# Mutating a nanobody against a Bacillota general stress protein

One loop asparagine stood out on the target, a general stress protein from Bacillota: the starting nanobody gathered around it, with hydrogen bonds from both CDR1 and CDR2. All structures and binding changes here were computed rather than measured, and reflect how a structure prediction model judged each variant's interface.

Target sequence (possibly one domain of the protein): MTVVKSYINDESLERDINKLKELNIDPTDVFVLSHDDDRTARIVEHTDYNNIDYNNKDIGKAFDKQGDELRAKLIEIGLSKADAEDYEEKMDEGKVFLISKDDKAKEVLE

Starting nanobody: QVQLVESGGGLVQAGGTLKLSCAASGSDGPFDWMAWYRQAPGKQRELVASINKGGTTRYADSVKGRFTISKDNAENTLYLRMNSLKPEDTAVYYCKAATLRGGRWYGYWGQGTQVTVSS

Here is the predicted structure of the unmutated complex.
Amino acid sequence: MTVVKSYINDESLERDINKLKELNIDPTDVFVLSHDDDRTARIVEHTDYNNIDYNNKDIGKAFDKQGDELRAKLIEIGLSKADAEDYEEKMDEGKVFLISKDDKAKEVLE
Amino acid sequence: QVQLVESGGGLVQAGGTLKLSCAASGSDGPFDWMAWYRQAPGKQRELVASINKGGTTRYADSVKGRFTISKDNAENTLYLRMNSLKPEDTAVYYCKAATLRGGRWYGYWGQGTQVTVSS
């Protein structure tokens, strides 16, 4: 089951990313997504010195195409179309999403 | 070009022991995360055990206390020692490795080795 958490505060996201590495979750099952690639990359870059960075790259150049690519990525990860639309809208509001396909992440994210 | 090659599978009686190996080549250094997965006929692939570069391990509940994951960084080889084998452990066992490059995780799979546990 996919675990999703949204953030406005980058420091809170960075702390939660570091907690995920202690769970030994398959790092290819963890994603950090937002409309702002530079912000997402900075967040991942500031996490633990061991550079356990989760997937942070998405998004085309055009705003409309960027939104379509984000929704497509969320569906590819395993989210419903309705959830992908809702989360993409929240990313427009400045939120960053942390997503895990391994539900063990619930132990530290909730 | 990263390659993972599993070996050590075979036919064994229930209660028996096997040791799987996964030899890795073509990487610039040790992998940040490695694991064994397995897939029985008609079932989804499932995590069996994993180990990160710091040595922290994780096991599926069904194998805890019976299986031990380890790795040899000098030989770039991942191991799975399987004790007290049961017929339900019958599956193809796959090695997986993951490494971080340029802010992105890359995963690599082996071709698998068959383990068959007879009752």

Numbering runs sequentially along each chain, not by an antibody scheme. Residues belong to the nanobody unless marked as the target's.

That asparagine, target Asn24, bonded to the nanobody's Trp33, Ser50 and Thr56. Tyr37 and Lys96 held target Asp26, while Arg58 paired with target Asp102. In CDR3, Leu100 and Trp105 lay along the target loop from Asn51 to Tyr54.

## Candidate 1: Thr56→Gly, Leu100→Lys, Tyr106→Thr

These mutations were predicted to strengthen binding and became the current lead. Leu100 had rested against target Asn51 and Asp53, whereas lysine formed a salt bridge with the aspartate, a plausible source of the gain. Gly56 kept the backbone hydrogen bond to target Asn24, which needs no side chain, and position 106 remained peripheral.

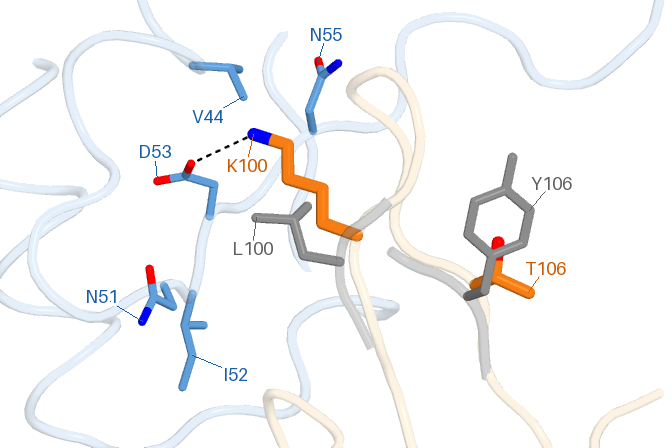
Leu100→Lys and Tyr106→Thr near target Asn51 and Asp53, with old side chains gray, new ones orange and target residues blue. These views use one predicted model apiece and draw its polar contacts as dashes; the description keeps to bonds found in a majority of the models.

## Candidate 2: Trp33→Lys, Lys100→Leu, Trp105→Thr

By the model, this combination was far less likely to bind than the current lead, and it could not be placed reliably. The two tryptophans had covered target Pro27 and both neighboring loop segments. Removing those broad rings along with the salt bridge to target Asp53 probably left too little to hold on with.

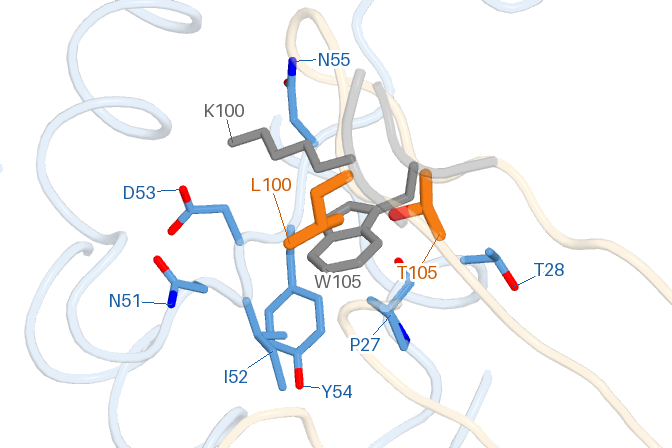
Trp105→Thr and Lys100→Leu, overlaid on the earlier pose beside target Pro27, Asp53 and Tyr54.

## Candidate 3: Gly56→Asn, Arg104→Asn, Thr106→Asp

This set was predicted to be harmless but no improvement, so it was not kept. Position 104 exchanged a salt bridge with target Asp58 for contact with target Lys57, suggesting that the bridge was dispensable or compensated. Asn56 preserved the backbone bond to target Asn24.

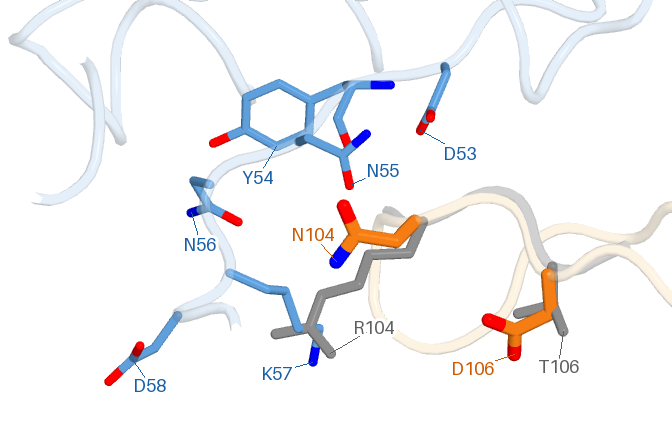
Arg104→Asn and Thr106→Asp, with target Lys57 and Asp58.

## Candidate 4: Ile51→Val, Ala98→Leu, Arg104→Gly

Together these were expected to reduce affinity and were dropped. Leu98 reached target Pro27 and Thr28 more fully than alanine had, but Gly104 gave up target Asp58, and Trp33 lost contacts with target Ile25 and the Asn24 backbone. Leucine may have crowded the site, or glycine may have loosened CDR3.

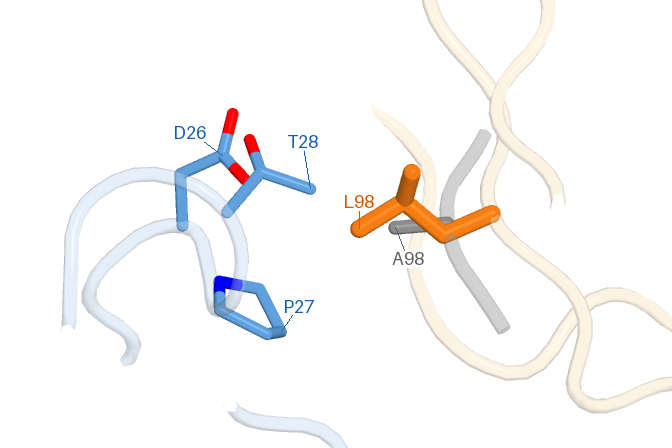
Ala98→Leu beside target Asp26, Pro27 and Thr28.

## Candidate 5: Ile51→Gly, Asn52→Gln, Lys96→Thr

The model rated this trio very harmful and produced no trustworthy complex. Lys96 had supplied a salt bridge to target Asp26 and a hydrogen bond to target Thr28, a role that short, neutral threonine is poorly built for. Glycine at 51 may also have destabilized CDR2.

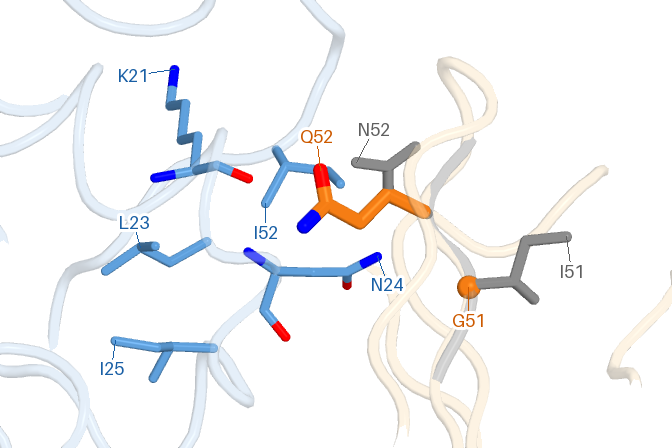
Asn52→Gln and Ile51→Gly, overlaid on the earlier pose near target Asn24 and Ile25.

## Candidate 6: Thr57→Arg, Gly103→Pro, Arg104→Lys

Predicted binding was essentially unchanged by these mutations, and the current lead stayed. Arg57, Pro103 and Lys104 only grazed target Asn24, Tyr54 and Asn55, respectively. Once again, the salt bridge to target Asp58 disappeared at no evident cost.

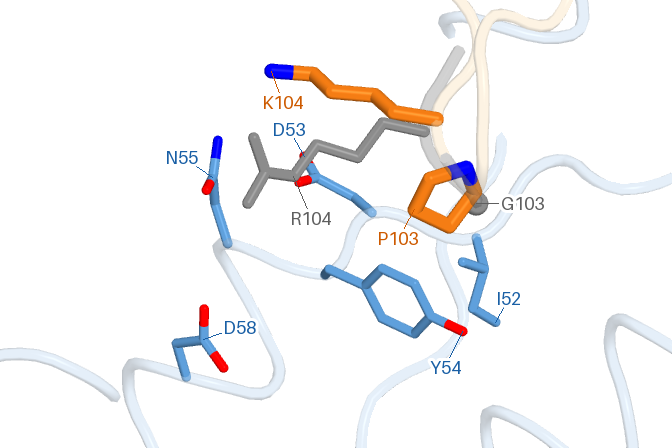
Arg104→Lys and Gly103→Pro, with target Tyr54, Asn55 and Asp58.

## Candidate 7: Ala98→Val, Gly103→Arg, Trp105→Tyr

This combination was expected to enhance affinity, and all three mutations were carried forward. Gly103 had made no lasting contact, but arginine formed a salt bridge with Glu45 on a target helix, while its backbone bonded to target Asn51.

Tyr105 kept the tryptophan's contacts with target Pro27 and Ile52, but traded target Thr28, Asp53 and Tyr54 for Tyr49 and Asn51, pairing backbone to backbone with the latter. Val98 added a compact nonpolar contact with target Pro27 and Thr28. CDR3 seemed to have found a better seat, though no one mutation could take the credit.

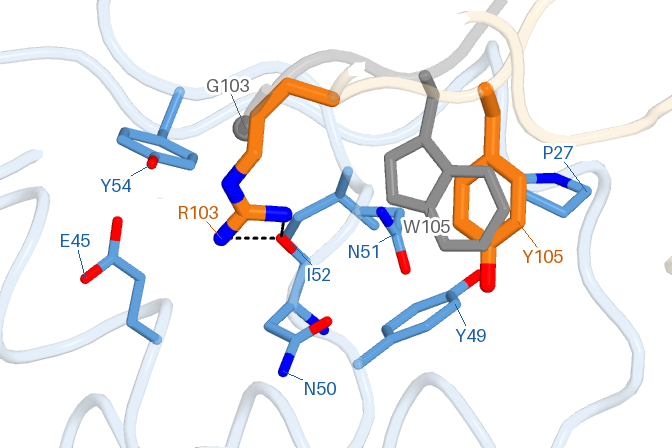
Trp105→Tyr and Gly103→Arg among target Pro27, Glu45, Tyr49 and Asn51.

## Candidate 8: Asn52→Val

On its own, this mutation was predicted to be helpful, and it joined the current lead. The asparagine had only brushed target Asn24, whereas valine nestled against it. Even a polar residue offers surface for packing, and the closer fit apparently outweighed the loss of a hydrogen bond between Lys100 and target Asn51.

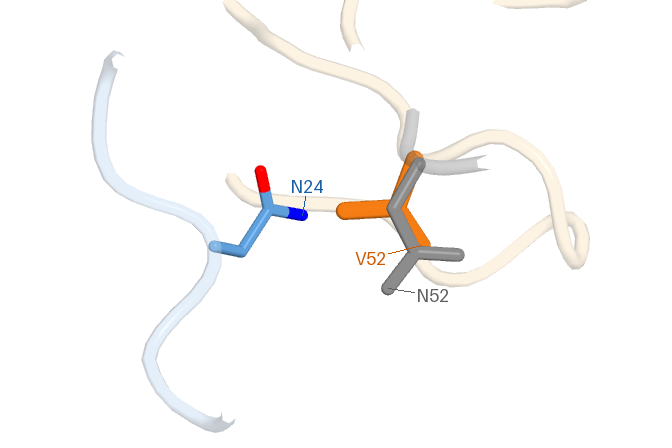
Asn52→Val beside target Asn24.

## Candidate 9: Trp33→Ile, Arg58→Ile, Tyr105→Leu

These aliphatic replacements were predicted to weaken binding severely, leaving no dependable pose. Trp33 and Tyr105 had both contacted target Pro27, and Arg58 had linked target Asn24 and Asp102. Hydrophobicity alone apparently could not replace flat rings, side-chain hydrogen bonds and a charge.

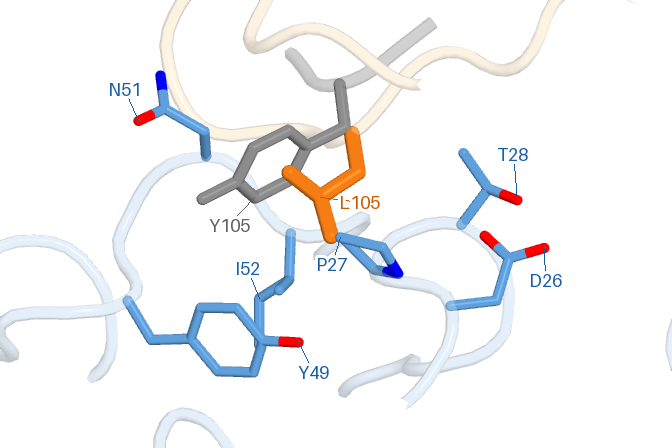
Tyr105→Leu, overlaid on the earlier pose near target Pro27, Tyr49 and Ile52.

## Candidate 10: Ile51→Phe, Arg58→Tyr, Arg103→Ser

A large drop in predicted affinity followed these mutations. Tyr58 still lay against target Asn24 and Lys104 but could not form the salt bridge to target Asp102, and Ser103 lost hold of target Glu45, Asn51 and Tyr54. Losing both charge pairs was the likeliest cause, although Phe51 may have contributed indirectly.

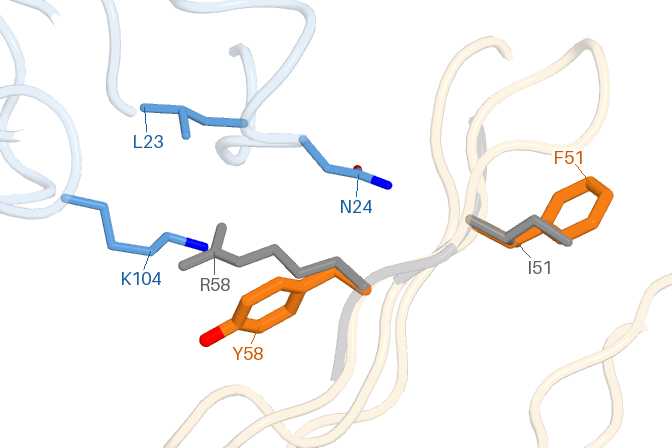
Arg58→Tyr and Ile51→Phe near target Asn24 and Lys104, with the old binder overlaid on the new pose.

## Candidate 11: Ile51→Gln, Lys100→Val, Tyr105→Trp

This variant was much less likely to bind, by the model. Val100 and Trp105 retained their predecessors' contacts, and Arg104 traded target Tyr54 for a salt bridge with target Asp53. Arg103 lost its backbone bond to target Asn51, but the contacts did not fully explain so large a decline.

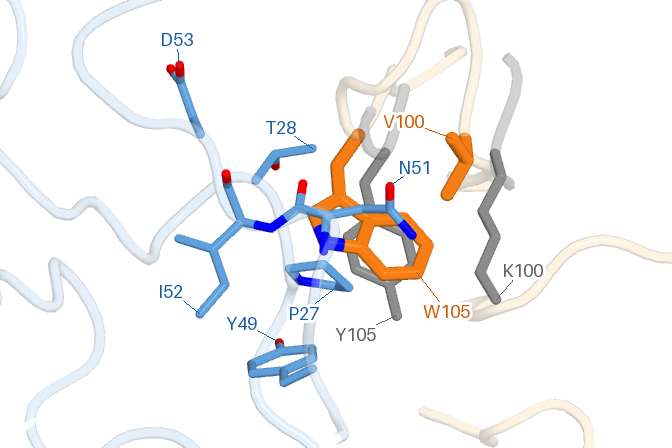
Tyr105→Trp and Lys100→Val, with target Pro27, Tyr49 and Asn51.

## Candidate 12: Ser50→Asn, Ile51→Glu, Thr57→Ala

These CDR2 mutations were expected to reduce affinity sharply. Asn50 and Glu51 each hydrogen-bonded to target Asn24, but the nanobody shifted, and Gly56 and Arg58 lost their bonds to that residue. The new bonds seemed to come at the price of a better arrangement.

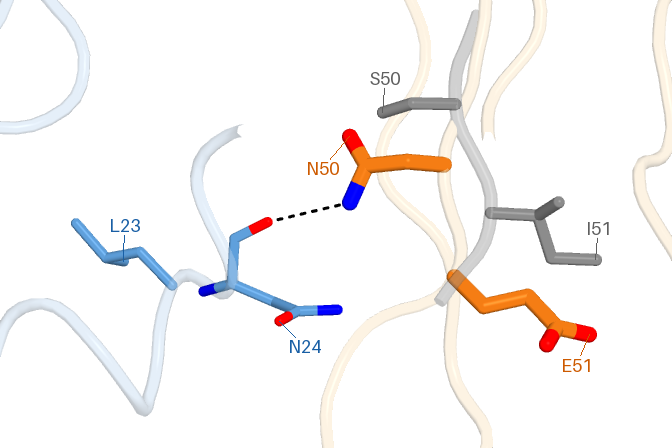
Ser50→Asn and Ile51→Glu beside target Leu23 and Asn24.

## Candidate 13: Gly56→Pro, Tyr105→Phe, Thr106→Asp

The prediction for this set was much weaker binding. In an altered pose, Phe105 touched only target Asn51, and Arg103 lost target Glu45. The missing hydroxyl was just one suspect, since proline restricts the backbone and Asp106 brought negative charge toward an acidic site.

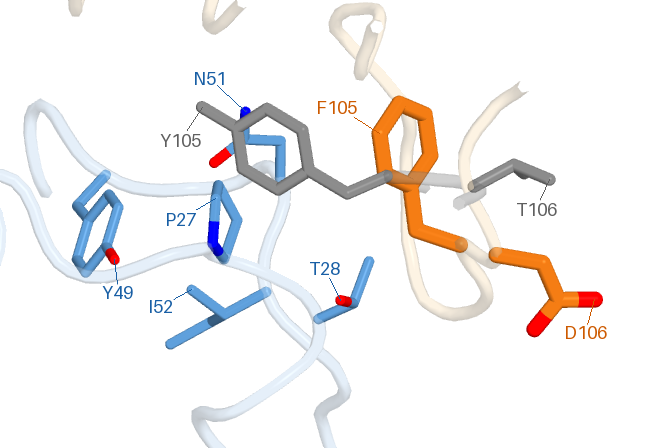
Tyr105→Phe and Thr106→Asp, with target Pro27, Thr28 and Asn51.

## Candidate 14: Arg58→Val, Arg104→Glu, Tyr105→Phe

Modelled binding suffered heavily with these mutations. Val58 could not pair with target Asp102, the pose moved, and Phe105 slid toward target Asp53 and Tyr54. Lys100 regained its bridge to target Asp53 while Arg103 lost target Glu45, hinting that these salt bridges were not interchangeable.

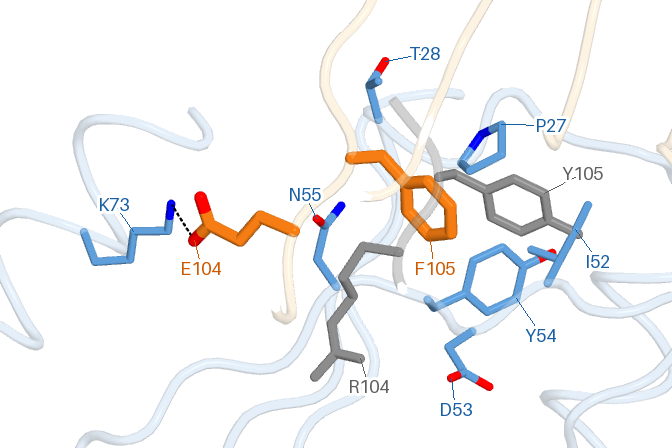
Tyr105→Phe and Arg104→Glu near target Asp53, Tyr54 and Asn55.

## Candidate 15: Gly56→Tyr, Lys100→Leu, Tyr105→Trp

This trio was predicted to be strongly harmful. Tyr56 added contact with target Asn24, but the nanobody repositioned, Leu100 disengaged and Trp105 retained only target Pro27. Arg103 and Arg104 also let go of target Tyr54, so a loosened CDR3 probably explained the result.

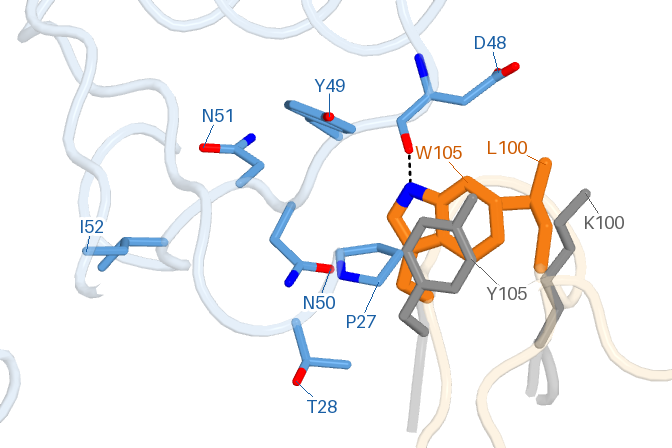
Tyr105→Trp and Lys100→Leu, with target Pro27, Tyr49 and Asn51.

## Candidate 16: Ile51→Val, Arg104→Glu, Tyr105→Asn

With these mutations, the model considered binding far less likely. Asn105 bonded to the backbones of target Pro27 and Asn51 but no longer leaned on target Tyr49, and Arg103 lost its salt bridge and hydrogen bonds. The added polar contacts evidently did not compensate.

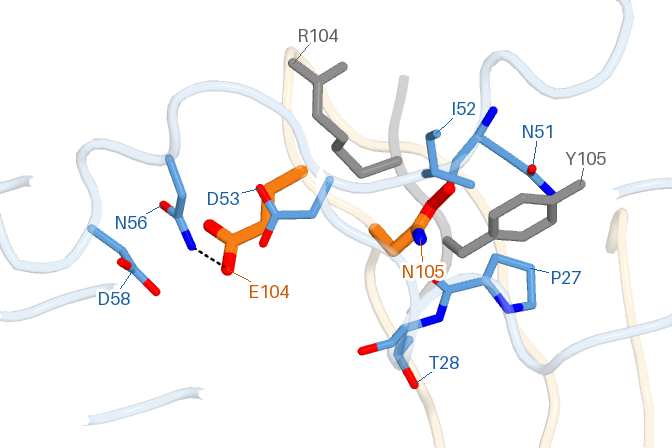
Tyr105→Asn and Arg104→Glu near target Pro27, Asn51 and Asn56.

## Candidate 17: Ser50→Pro, Arg103→Asn, Arg104→Leu

Affinity was expected to fall steeply with this combination. Shorter, uncharged Asn103 found no stable partner, Leu104 left target Tyr54, and Pro50 lacked serine's hydrogen bond to target Asn24. Trp33 and Arg58 also rearranged around that asparagine, so the damage may have involved all three CDRs.

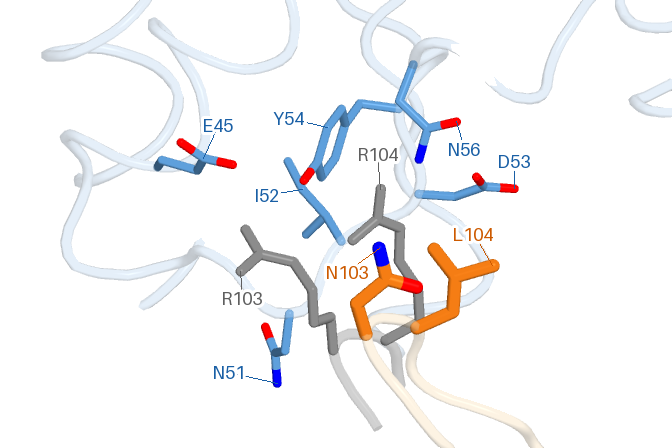
Arg104→Leu and Arg103→Asn, with target Glu45, Asn51 and Tyr54.

## Candidate 18: Gly56→Leu, Arg104→Gln, Gly107→Ser

These mutations were predicted to weaken binding greatly. Leu56 kept the backbone bond to target Asn24 and Ser107 stayed marginal, but Gln104 no longer rested on target Tyr54. Arg103 lost its hydrogen bonds and Tyr105 lost target Tyr49, suggesting a disturbance that spread through CDR3.

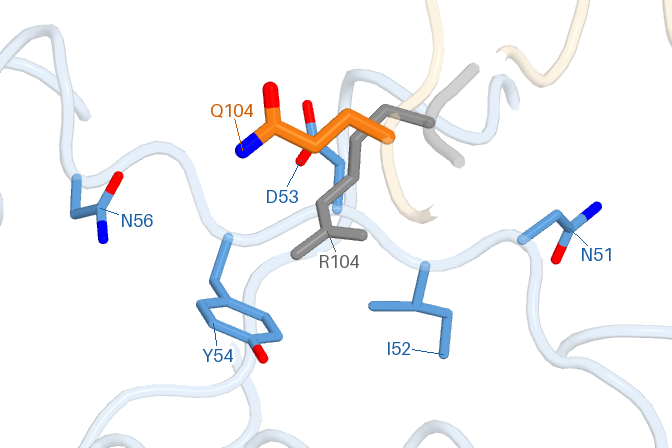
Arg104→Gln near target Asp53, Tyr54 and Asn56.

## Candidate 19: Trp33→His, Val52→Trp, Thr106→Leu

The model judged this set highly harmful. His33 still met target Asp26 and Pro27 but lost target Asn24 and Ile25, while bulky Trp52 lay against target Pro27 and Tyr49 instead of Asn24. Ser50 and Arg58 also lost their bonds to that asparagine, whose release probably drove the decline.

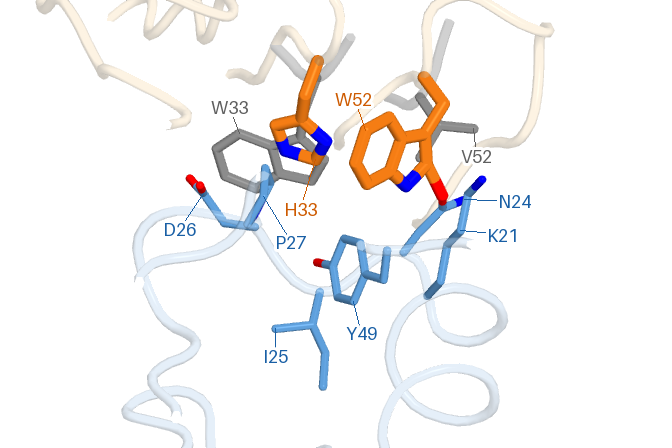
Trp33→His and Val52→Trp among target Asn24, Pro27 and Tyr49.

## The final design

Candidate 8 was the best overall, and was predicted to bind far better than the starting nanobody. It carried Asn52→Val, Thr56→Gly, Ala98→Val, Leu100→Lys, Gly103→Arg, Trp105→Tyr and Tyr106→Thr.

Final sequence: QVQLVESGGGLVQAGGTLKLSCAASGSDGPFDWMAWYRQAPGKQRELVASIVKGGGTRYADSVKGRFTISKDNAENTLYLRMNSLKPEDTAVYYCKAVTKRGRRYTGYWGQGTQVTVSS

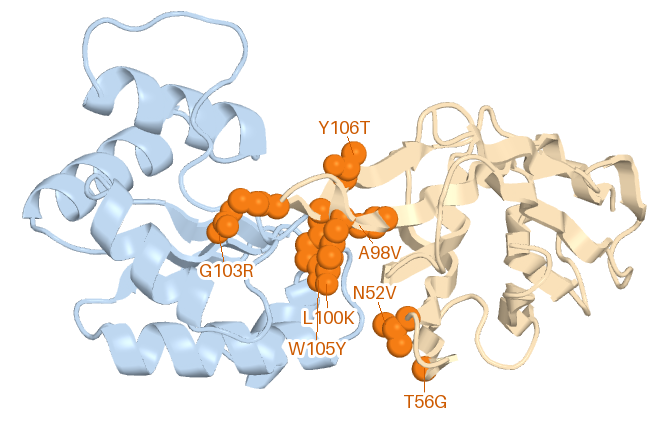
The final complex, with the target pale blue, the nanobody pale orange and side chains that differ from the start as orange spheres.

## What this target wants from a binder

The predictions favored enclosing target Asn24 with a large aromatic hydrogen-bond donor at 33, a small polar residue at 50, a compact hydrophobe at 52 and a backbone bond from 56. Only Val52 was tested alone, so the other preferences are inferences from contacts and grouped mutations.

They also favored long, positive side chains facing particular acids: Arg58 for target Asp102, Lys96 (assisted by Tyr37) for target Asp26, and Arg103 for target Glu45. Around target Pro27, the preferred combination was a modest valine at 98 and a tyrosine at 105 that also reached target Tyr49, Asn51 and Ile52.

The predictions argued against shrinking Trp33, neutralizing those three positive residues, or replacing Tyr105, even with another aromatic. Position 104 accepted asparagine or lysine early on, but every candidate that changed it after CDR3 had resettled fared badly. Above all, the model disfavored gaining a new contact at the expense of the network around target Asn24 or of Arg103's hold on target Glu45 and Asn51.